Side-chain substitutions in a minibinder against ribosomal RNA large subunit methyltransferase H

The target was ribosomal RNA large subunit methyltransferase H from Clostridia.

Target sequence: MQVNLITIGSLKADYIQRGSDEFSKRLSRYTDLEIIEIKAEKLRSNLSDAEKDKIKKQEAERILKKMSNTAYSIALDYQGKHMTSKGLAKSINNLQLQGYSELDFIIGGTLGLHSQVKDAADHVLSLSNMTFTHEMARLILLEQIYRAFKILNGEEYHR

Starting binder sequence: GDNEPDDSPPFKTFFGQLAAYLKDRYKEYGFSKEFKEYKKKFKKVKTFKETLQVYEEATRKFEKLEEEQAKAAAQ

Predicted starting complex, target first:
């Protein structure tokens, strides 16, 4: 199964980039991972709600163009549905049995995802009850995907 | 390198964010008491490698606790 990570912006914090690289390397044992970085819109201080919505909409349009028509899509949002590590692994297994060969994970920029992306996605996932920076969300997601593939392959029970 | 000692604010922020995430995951499943040892371990990390080792140790413990809880609920 191919996993695509569609994300707004690049990693700027050195330690988050190093952690992201480590989990991406480990994940390569189980799946083909592609990270698709979309350029973030510039953010000014003191943005109005209308300005924030316009920025999120612009980013959403770029995300929608990168989403695969044949992939199962999972958008990250803190208000999404929680899932256990085993739950994510089970979901991936079921998607493979349903004939999906591609899985799109979508992470918004600093302002989060516009509703257009969440409405287009097949599922909206939350990583925890707390809000994260988009960089931290990317790191945690990569670790969670890695854990899901480890569980799916039975490695946690045998190591 | 990954073994270079660091006590800078960016490094402390990094392991603090990982610890906060794991604390929330443990709390969500009722394992707040079990996380206390890892909170202490995160405060002692001095390198990137140590930080990931503590993170992975806590992750493995969480998975074990989650599995035990699921087995108990099925009985």

All structures and effects on binding described here were predicted by computation rather than measured.

The first candidate carried Phe14→Glu in helix 1 of the binder and was predicted to bind far worse than the starting design. Phe14 had packed against target Tyr15, whereas the glutamate variant could not be placed on the target with confidence. The loss of a well-fitting phenyl ring was a likely cause, perhaps compounded by putting a charge against a nonpolar surface. The starting design remained the running best.

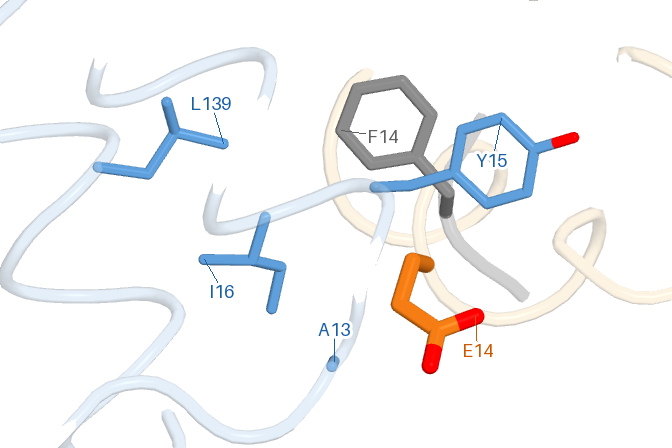
Phe14→Glu is overlaid on the earlier design's pose, with the old side chain in gray, the new one in orange and target Ala13, Tyr15, Ile16 and Leu139 in blue. Only one of the repeated predictions is pictured each time, with dashes for its possible hydrogen bonds; the description keeps to bonds found in a majority of the models.

Asp6→Asn, in the binder's N-terminal loop, also made predicted binding much weaker. Asp6 had formed a hydrogen bond with target Tyr15, and no reliable complex emerged with asparagine. Since the two side chains are almost the same size, the result suggested a need for the carboxylate, which is a stronger hydrogen-bond acceptor than an amide.

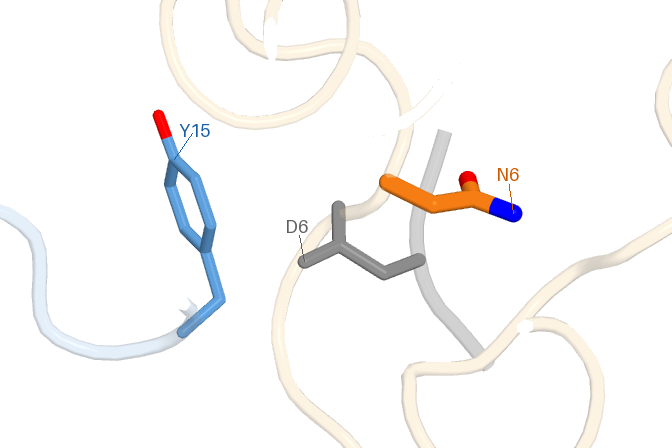
The binder's Asp6→Asn substitution is shown beside target Tyr15.

In helix 3 of the binder, Phe48→Asp was predicted to diminish binding greatly. The phenylalanine had lain against Tyr15, Arg18 and Gly19 on a target helix, and without it the binder's position became uncertain. A glycine leaves room on a helix for a broad side chain to approach, and the short, charged aspartate probably could not cover that surface.

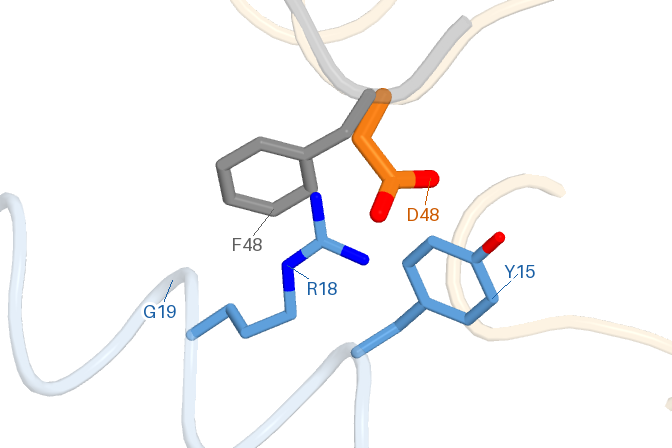
Phe48→Asp is superimposed on the earlier design's pose, with target Tyr15, Arg18 and Gly19.

A candidate with Phe48→Leu at the same position was predicted to bind worse than the running best. Leucine still packed against target Tyr15 and Arg18 but no longer against Gly19. Elsewhere, binder Phe14 gained contact with target Leu139, while binder Asp24 lost its hydrogen bond to the backbone of target Asn129 and binder Glu66 left target Thr84. A smaller hydrophobic side chain thus appeared to do only part of the ring's work.

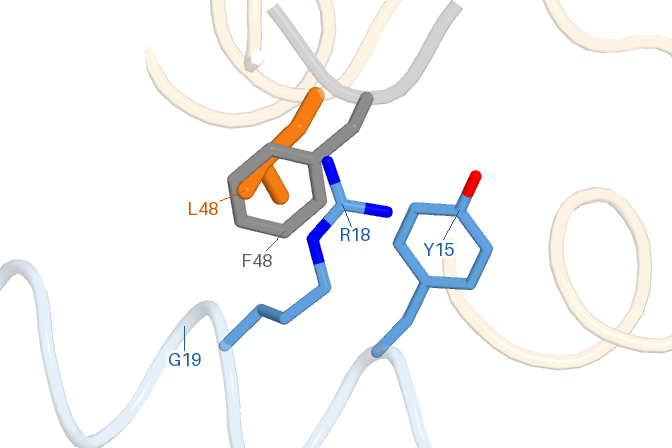
The binder's Phe48→Leu substitution is shown against target Tyr15, Arg18 and Gly19.

Predicted binding was far weaker with Gln17→Val in helix 1 of the binder. Gln17 had rested against target Met136, and the valine variant gave no dependable binding arrangement. Although glutamine is polar, its methylene groups can pack against a methionine. Valine may have been too short to do so, and its branching near the backbone is also less suited to a helix.

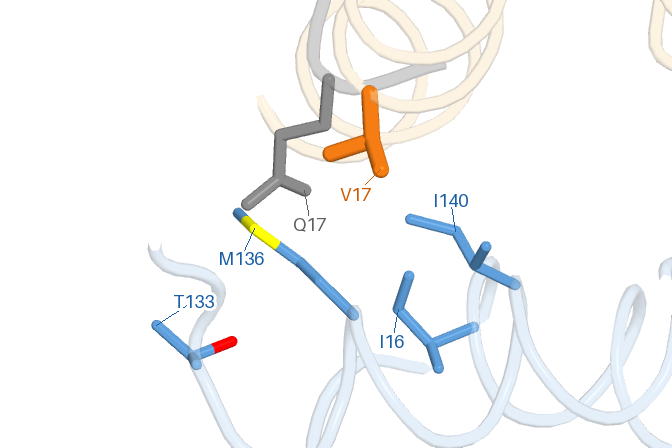
Gln17→Val is shown among target Ile16, Thr133, Met136 and Ile140.

One turn further along the binder helix, Tyr21→Ile was predicted to diminish binding sharply. The tyrosine had packed against target Ser128, Phe132 and Ile140, spanning a loop and a helix. With isoleucine, the complex was no longer modelled with confidence. Hydrophobic character alone seemed insufficient here, perhaps because the site favored the reach and flat face of the tyrosine ring.

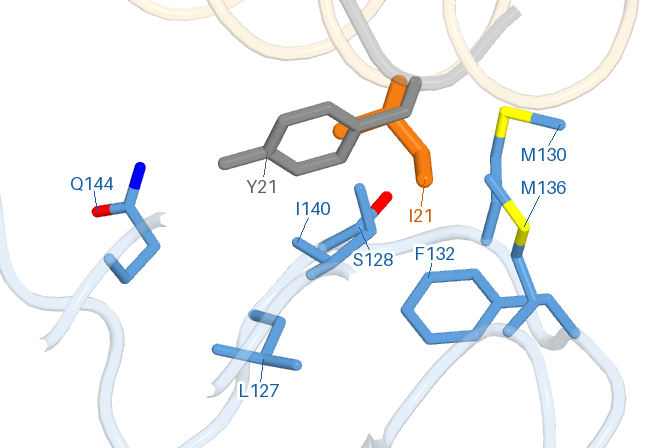
Tyr21→Ile is shown with surrounding target residues, including Ser128, Met130, Phe132 and Ile140.

The Phe14→Trp candidate was predicted to bind much worse than the running best. It kept an aromatic side chain where the binder had met target Tyr15, yet it had no convincing placement on the target. The larger indole may not have fitted the available space. Together with the glutamate result, this pointed to a preference for the particular size and shape of phenylalanine.

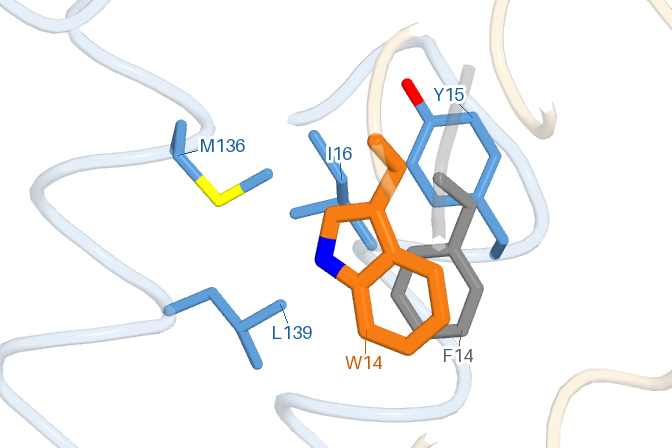
Phe14→Trp is shown next to target Tyr15, Ile16, Met136 and Leu139.

With Glu63→Gln in helix 3 of the binder, predicted binding was weaker. Glu63 had both packed against target Arg147 and formed a salt bridge with it, and glutamine preserved only the packing. Binder Glu67 gained contact with target Lys86, evidently without making up the difference. The likeliest cost was the removal of a negative charge beside the arginine.

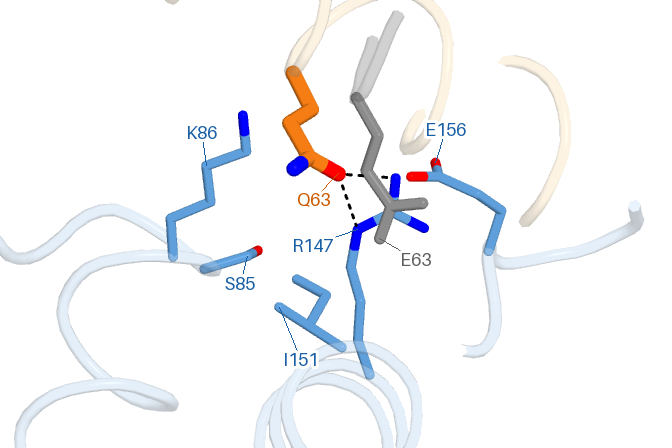
Glu63→Gln is shown with target residues including Ser85, Lys86 and Arg147.

Ala20→Gln, in helix 1 of the binder, gave a candidate predicted to bind far worse. The alanine had only grazed target Met130, and the variant's position on the target could not be established. So marginal a contact did not explain the size of the loss, although there may have been too little room for a longer side chain.

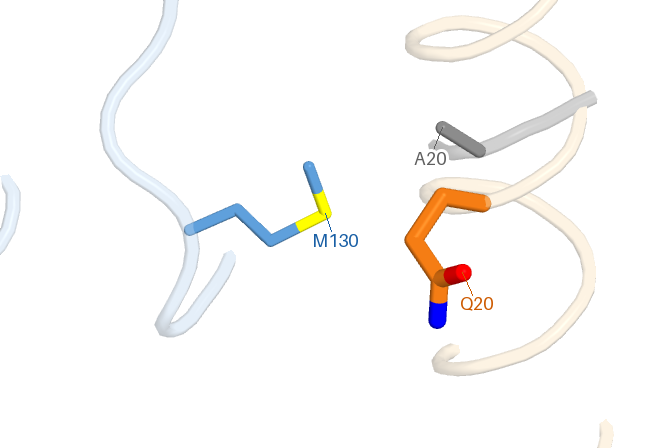
The binder's Ala20→Gln substitution is shown beside target Met130.

The binder substitution Tyr21→Met led to much weaker predicted binding. Where tyrosine had fitted against target Ser128, Phe132 and Ile140, methionine yielded no trustworthy complex in which to examine contacts. Methionine is longer and more flexible than isoleucine, so their shared outcome suggested that the missing feature was the ring, its polar hydroxyl or both.

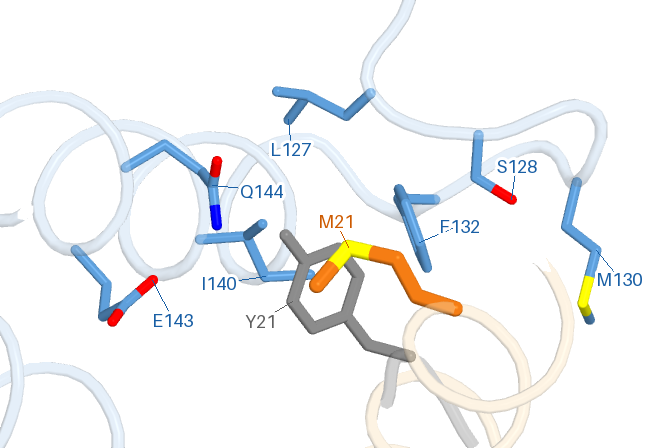
Tyr21→Met is shown among target residues including Ser128, Phe132, Ile140 and Gln144.

Asp24→Ser, also in helix 1 of the binder, was predicted to boost binding. Aspartate had formed a hydrogen bond with the backbone of target Asn129, whereas serine bonded to target Ser128 and kept the packing against Met130. Binder Glu28 now took up the bond to the Asn129 backbone and packed against target Ser128 and Asn129. The smaller, neutral side chain may have let this end of the helix settle more closely against the target loop. This candidate became the running best, and Ser24 was carried forward.

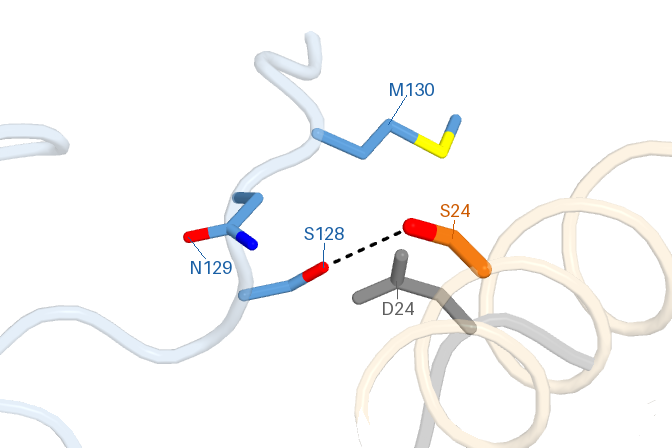
Asp24→Ser is shown alongside target Ser128, Asn129 and Met130.

On this new background, the candidate with Phe11→Leu in helix 1 was predicted to bind far worse. Binder Phe11 had packed against target Tyr15, and the leucine variant lacked a well-defined bound position. As at binder position 48, leucine appeared to be an inadequate replacement for an aromatic ring beside this tyrosine.

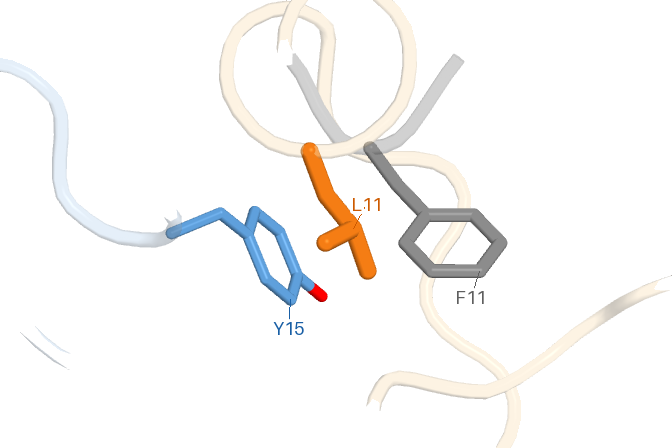
Phe11→Leu is overlaid on the earlier design's pose, next to target Tyr15.

Thr59→Asp in helix 3 of the binder was predicted to diminish binding. Aspartate kept the threonine's packing against target Arg147 and added a salt bridge to it, but also lay close to the negatively charged target Glu143. In helix 1, binder Arg25 lost its hydrogen bond to the backbone of target Met83, and binder Glu28 lost its packing against target Ser128 and its bond to the Asn129 backbone. Charge repulsion and these more distant losses probably outweighed the new ion pair.

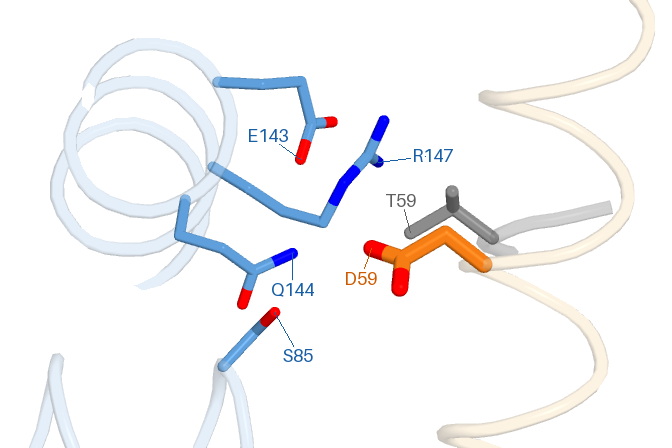
Thr59→Asp is shown with target Ser85, Glu143, Gln144 and Arg147.

At the neighboring binder position, Arg60→Asp made predicted binding stronger. The arginine had made only glancing contact with target Arg147, whereas aspartate formed a salt bridge with it. Binder Glu63 gave up its own salt bridge to Arg147 and bonded to the backbone of target Ser85, while binder Glu56 gained packing against target Phe23 and a backbone hydrogen bond to Arg147. Replacing a like charge with an opposite one plausibly explained the gain, and this aspartate showed no close approach to target Glu143. The candidate, carrying both Ser24 and Asp60, became the running best.

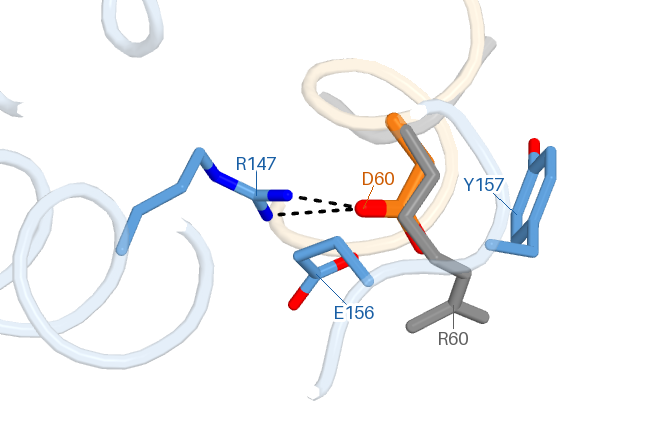
Arg60→Asp is shown near target Arg147, Glu156 and Tyr157.

Phe15→Val in helix 1 of the binder left predicted binding essentially unchanged. Neither side chain made a persistent contact with the target, although binder Pro10 gained packing against target Tyr15. Unlike the binder's nearby Phe11 and Phe14, this phenylalanine seemed to lie outside the working interface. The substitution was not retained.

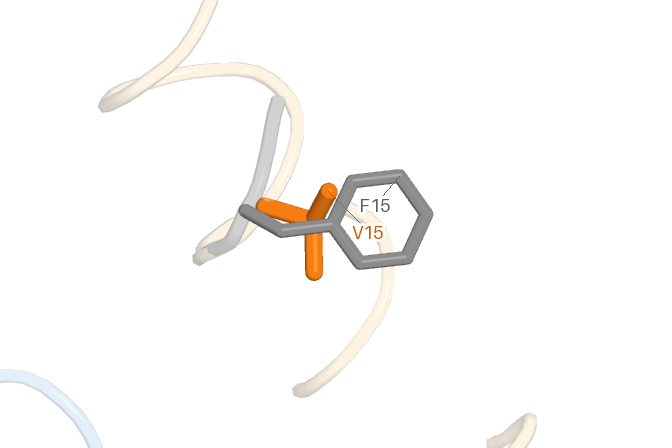
The binder's Phe15→Val substitution is shown with no target residue near enough to be drawn.

The candidate bearing Glu56→Tyr in helix 3 was predicted to bind much worse than the running best. Binder Glu56 had packed against target Phe23 and formed a salt bridge with Arg26 and a backbone hydrogen bond with Arg147. Tyrosine packed against target Phe23, Arg26 and Tyr157, but offered Arg26 a hydrogen bond in place of the ion pair. Further away, binder Asp2 lost its salt bridge to target Arg18, and binder Phe48 and Leu52 lost their packing against target Tyr15 and Glu22, respectively. Besides removing a useful charge, the bulky ring may have shifted the binder away from this target helix.

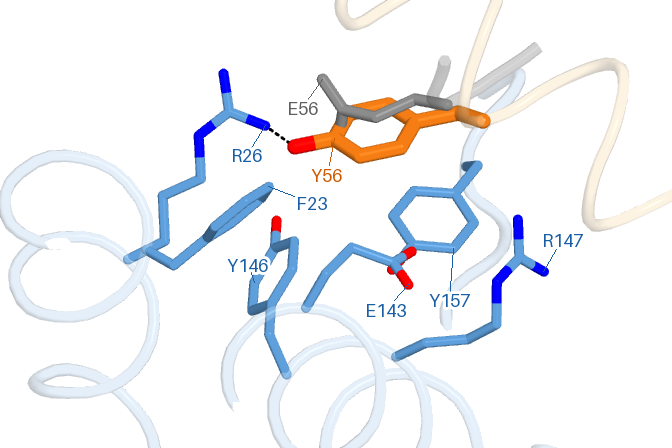
Glu56→Tyr is shown among target residues including Phe23, Arg26, Arg147 and Tyr157.

Predicted binding was about the same with Lys64→Glu in helix 3 of the binder. Lysine had no lasting contact with the target, and glutamate merely brushed target Arg159. The position was probably too peripheral for a charge reversal to matter, and the running best kept its lysine.

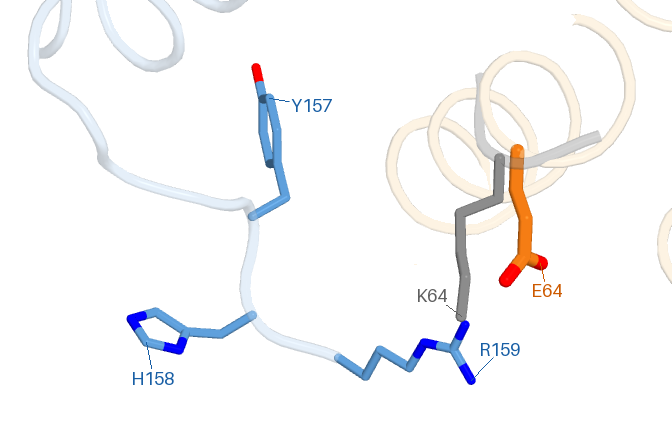
Lys64→Glu is shown near target Tyr157, His158 and Arg159.

Tyr21→Glu in helix 1 of the binder was predicted to diminish binding. Glutamate still packed against target Phe132 and Ile140 but lost the contact with Ser128. Binder Glu28 also lost its hydrogen bond and packing with that serine, and binder Arg25 its bond to the backbone of target Met83, although binder Glu63 regained its salt bridge with target Arg147. The tyrosine therefore seemed to help seat helix 1 against the target loops. The loss was milder than with isoleucine or methionine, but those had been tested without Ser24 and Asp60, so the comparison did not establish a preference for glutamate.

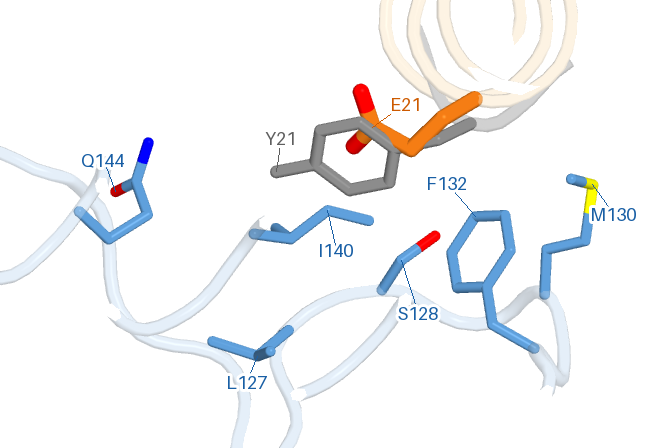
Tyr21→Glu is shown with target residues including Ser128, Met130, Phe132 and Ile140.

The best design overall combined Asp24→Ser and Arg60→Asp, and it was predicted to bind far better than the starting design, in a confidently modelled complex.

Final binder sequence: GDNEPDDSPPFKTFFGQLAAYLKSRYKEYGFSKEFKEYKKKFKKVKTFKETLQVYEEATDKFEKLEEEQAKAAAQ

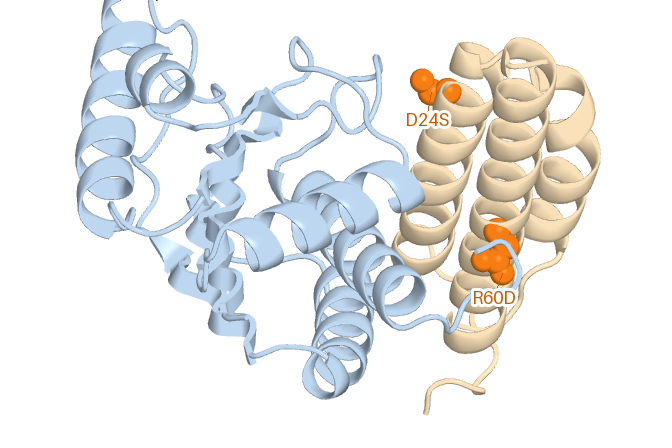
The whole final complex is shown with the target in pale blue, the binder in pale orange and the substituted side chains, Ser24 and Asp60, as orange spheres.

Taken together, the predictions favored a binder that surrounded target Tyr15 with phenylalanines at positions 11, 14 and 48 and a hydrogen-bonding aspartate at position 6. Along binder helix 1, they favored glutamine at 17 against target Met136, tyrosine at 21 against target Ser128, Phe132 and Ile140, and small residues facing target Met130, namely alanine at 20 and serine at 24. Along binder helix 3, they favored acidic side chains at 56 and 60, paired with target Arg26 and Arg147, together with neutral threonine at 59 and, at least before Asp60 was present, glutamate at 63. Binder positions 15 and 64 tolerated the substitutions tried. The predictions argued against replacing the interface rings with smaller or nonaromatic side chains, shortening the side chain at 17, adding bulk at 14, 20 or 56, neutralizing Asp6, and placing an acid at 59, where reaching target Arg147 also meant approaching target Glu143.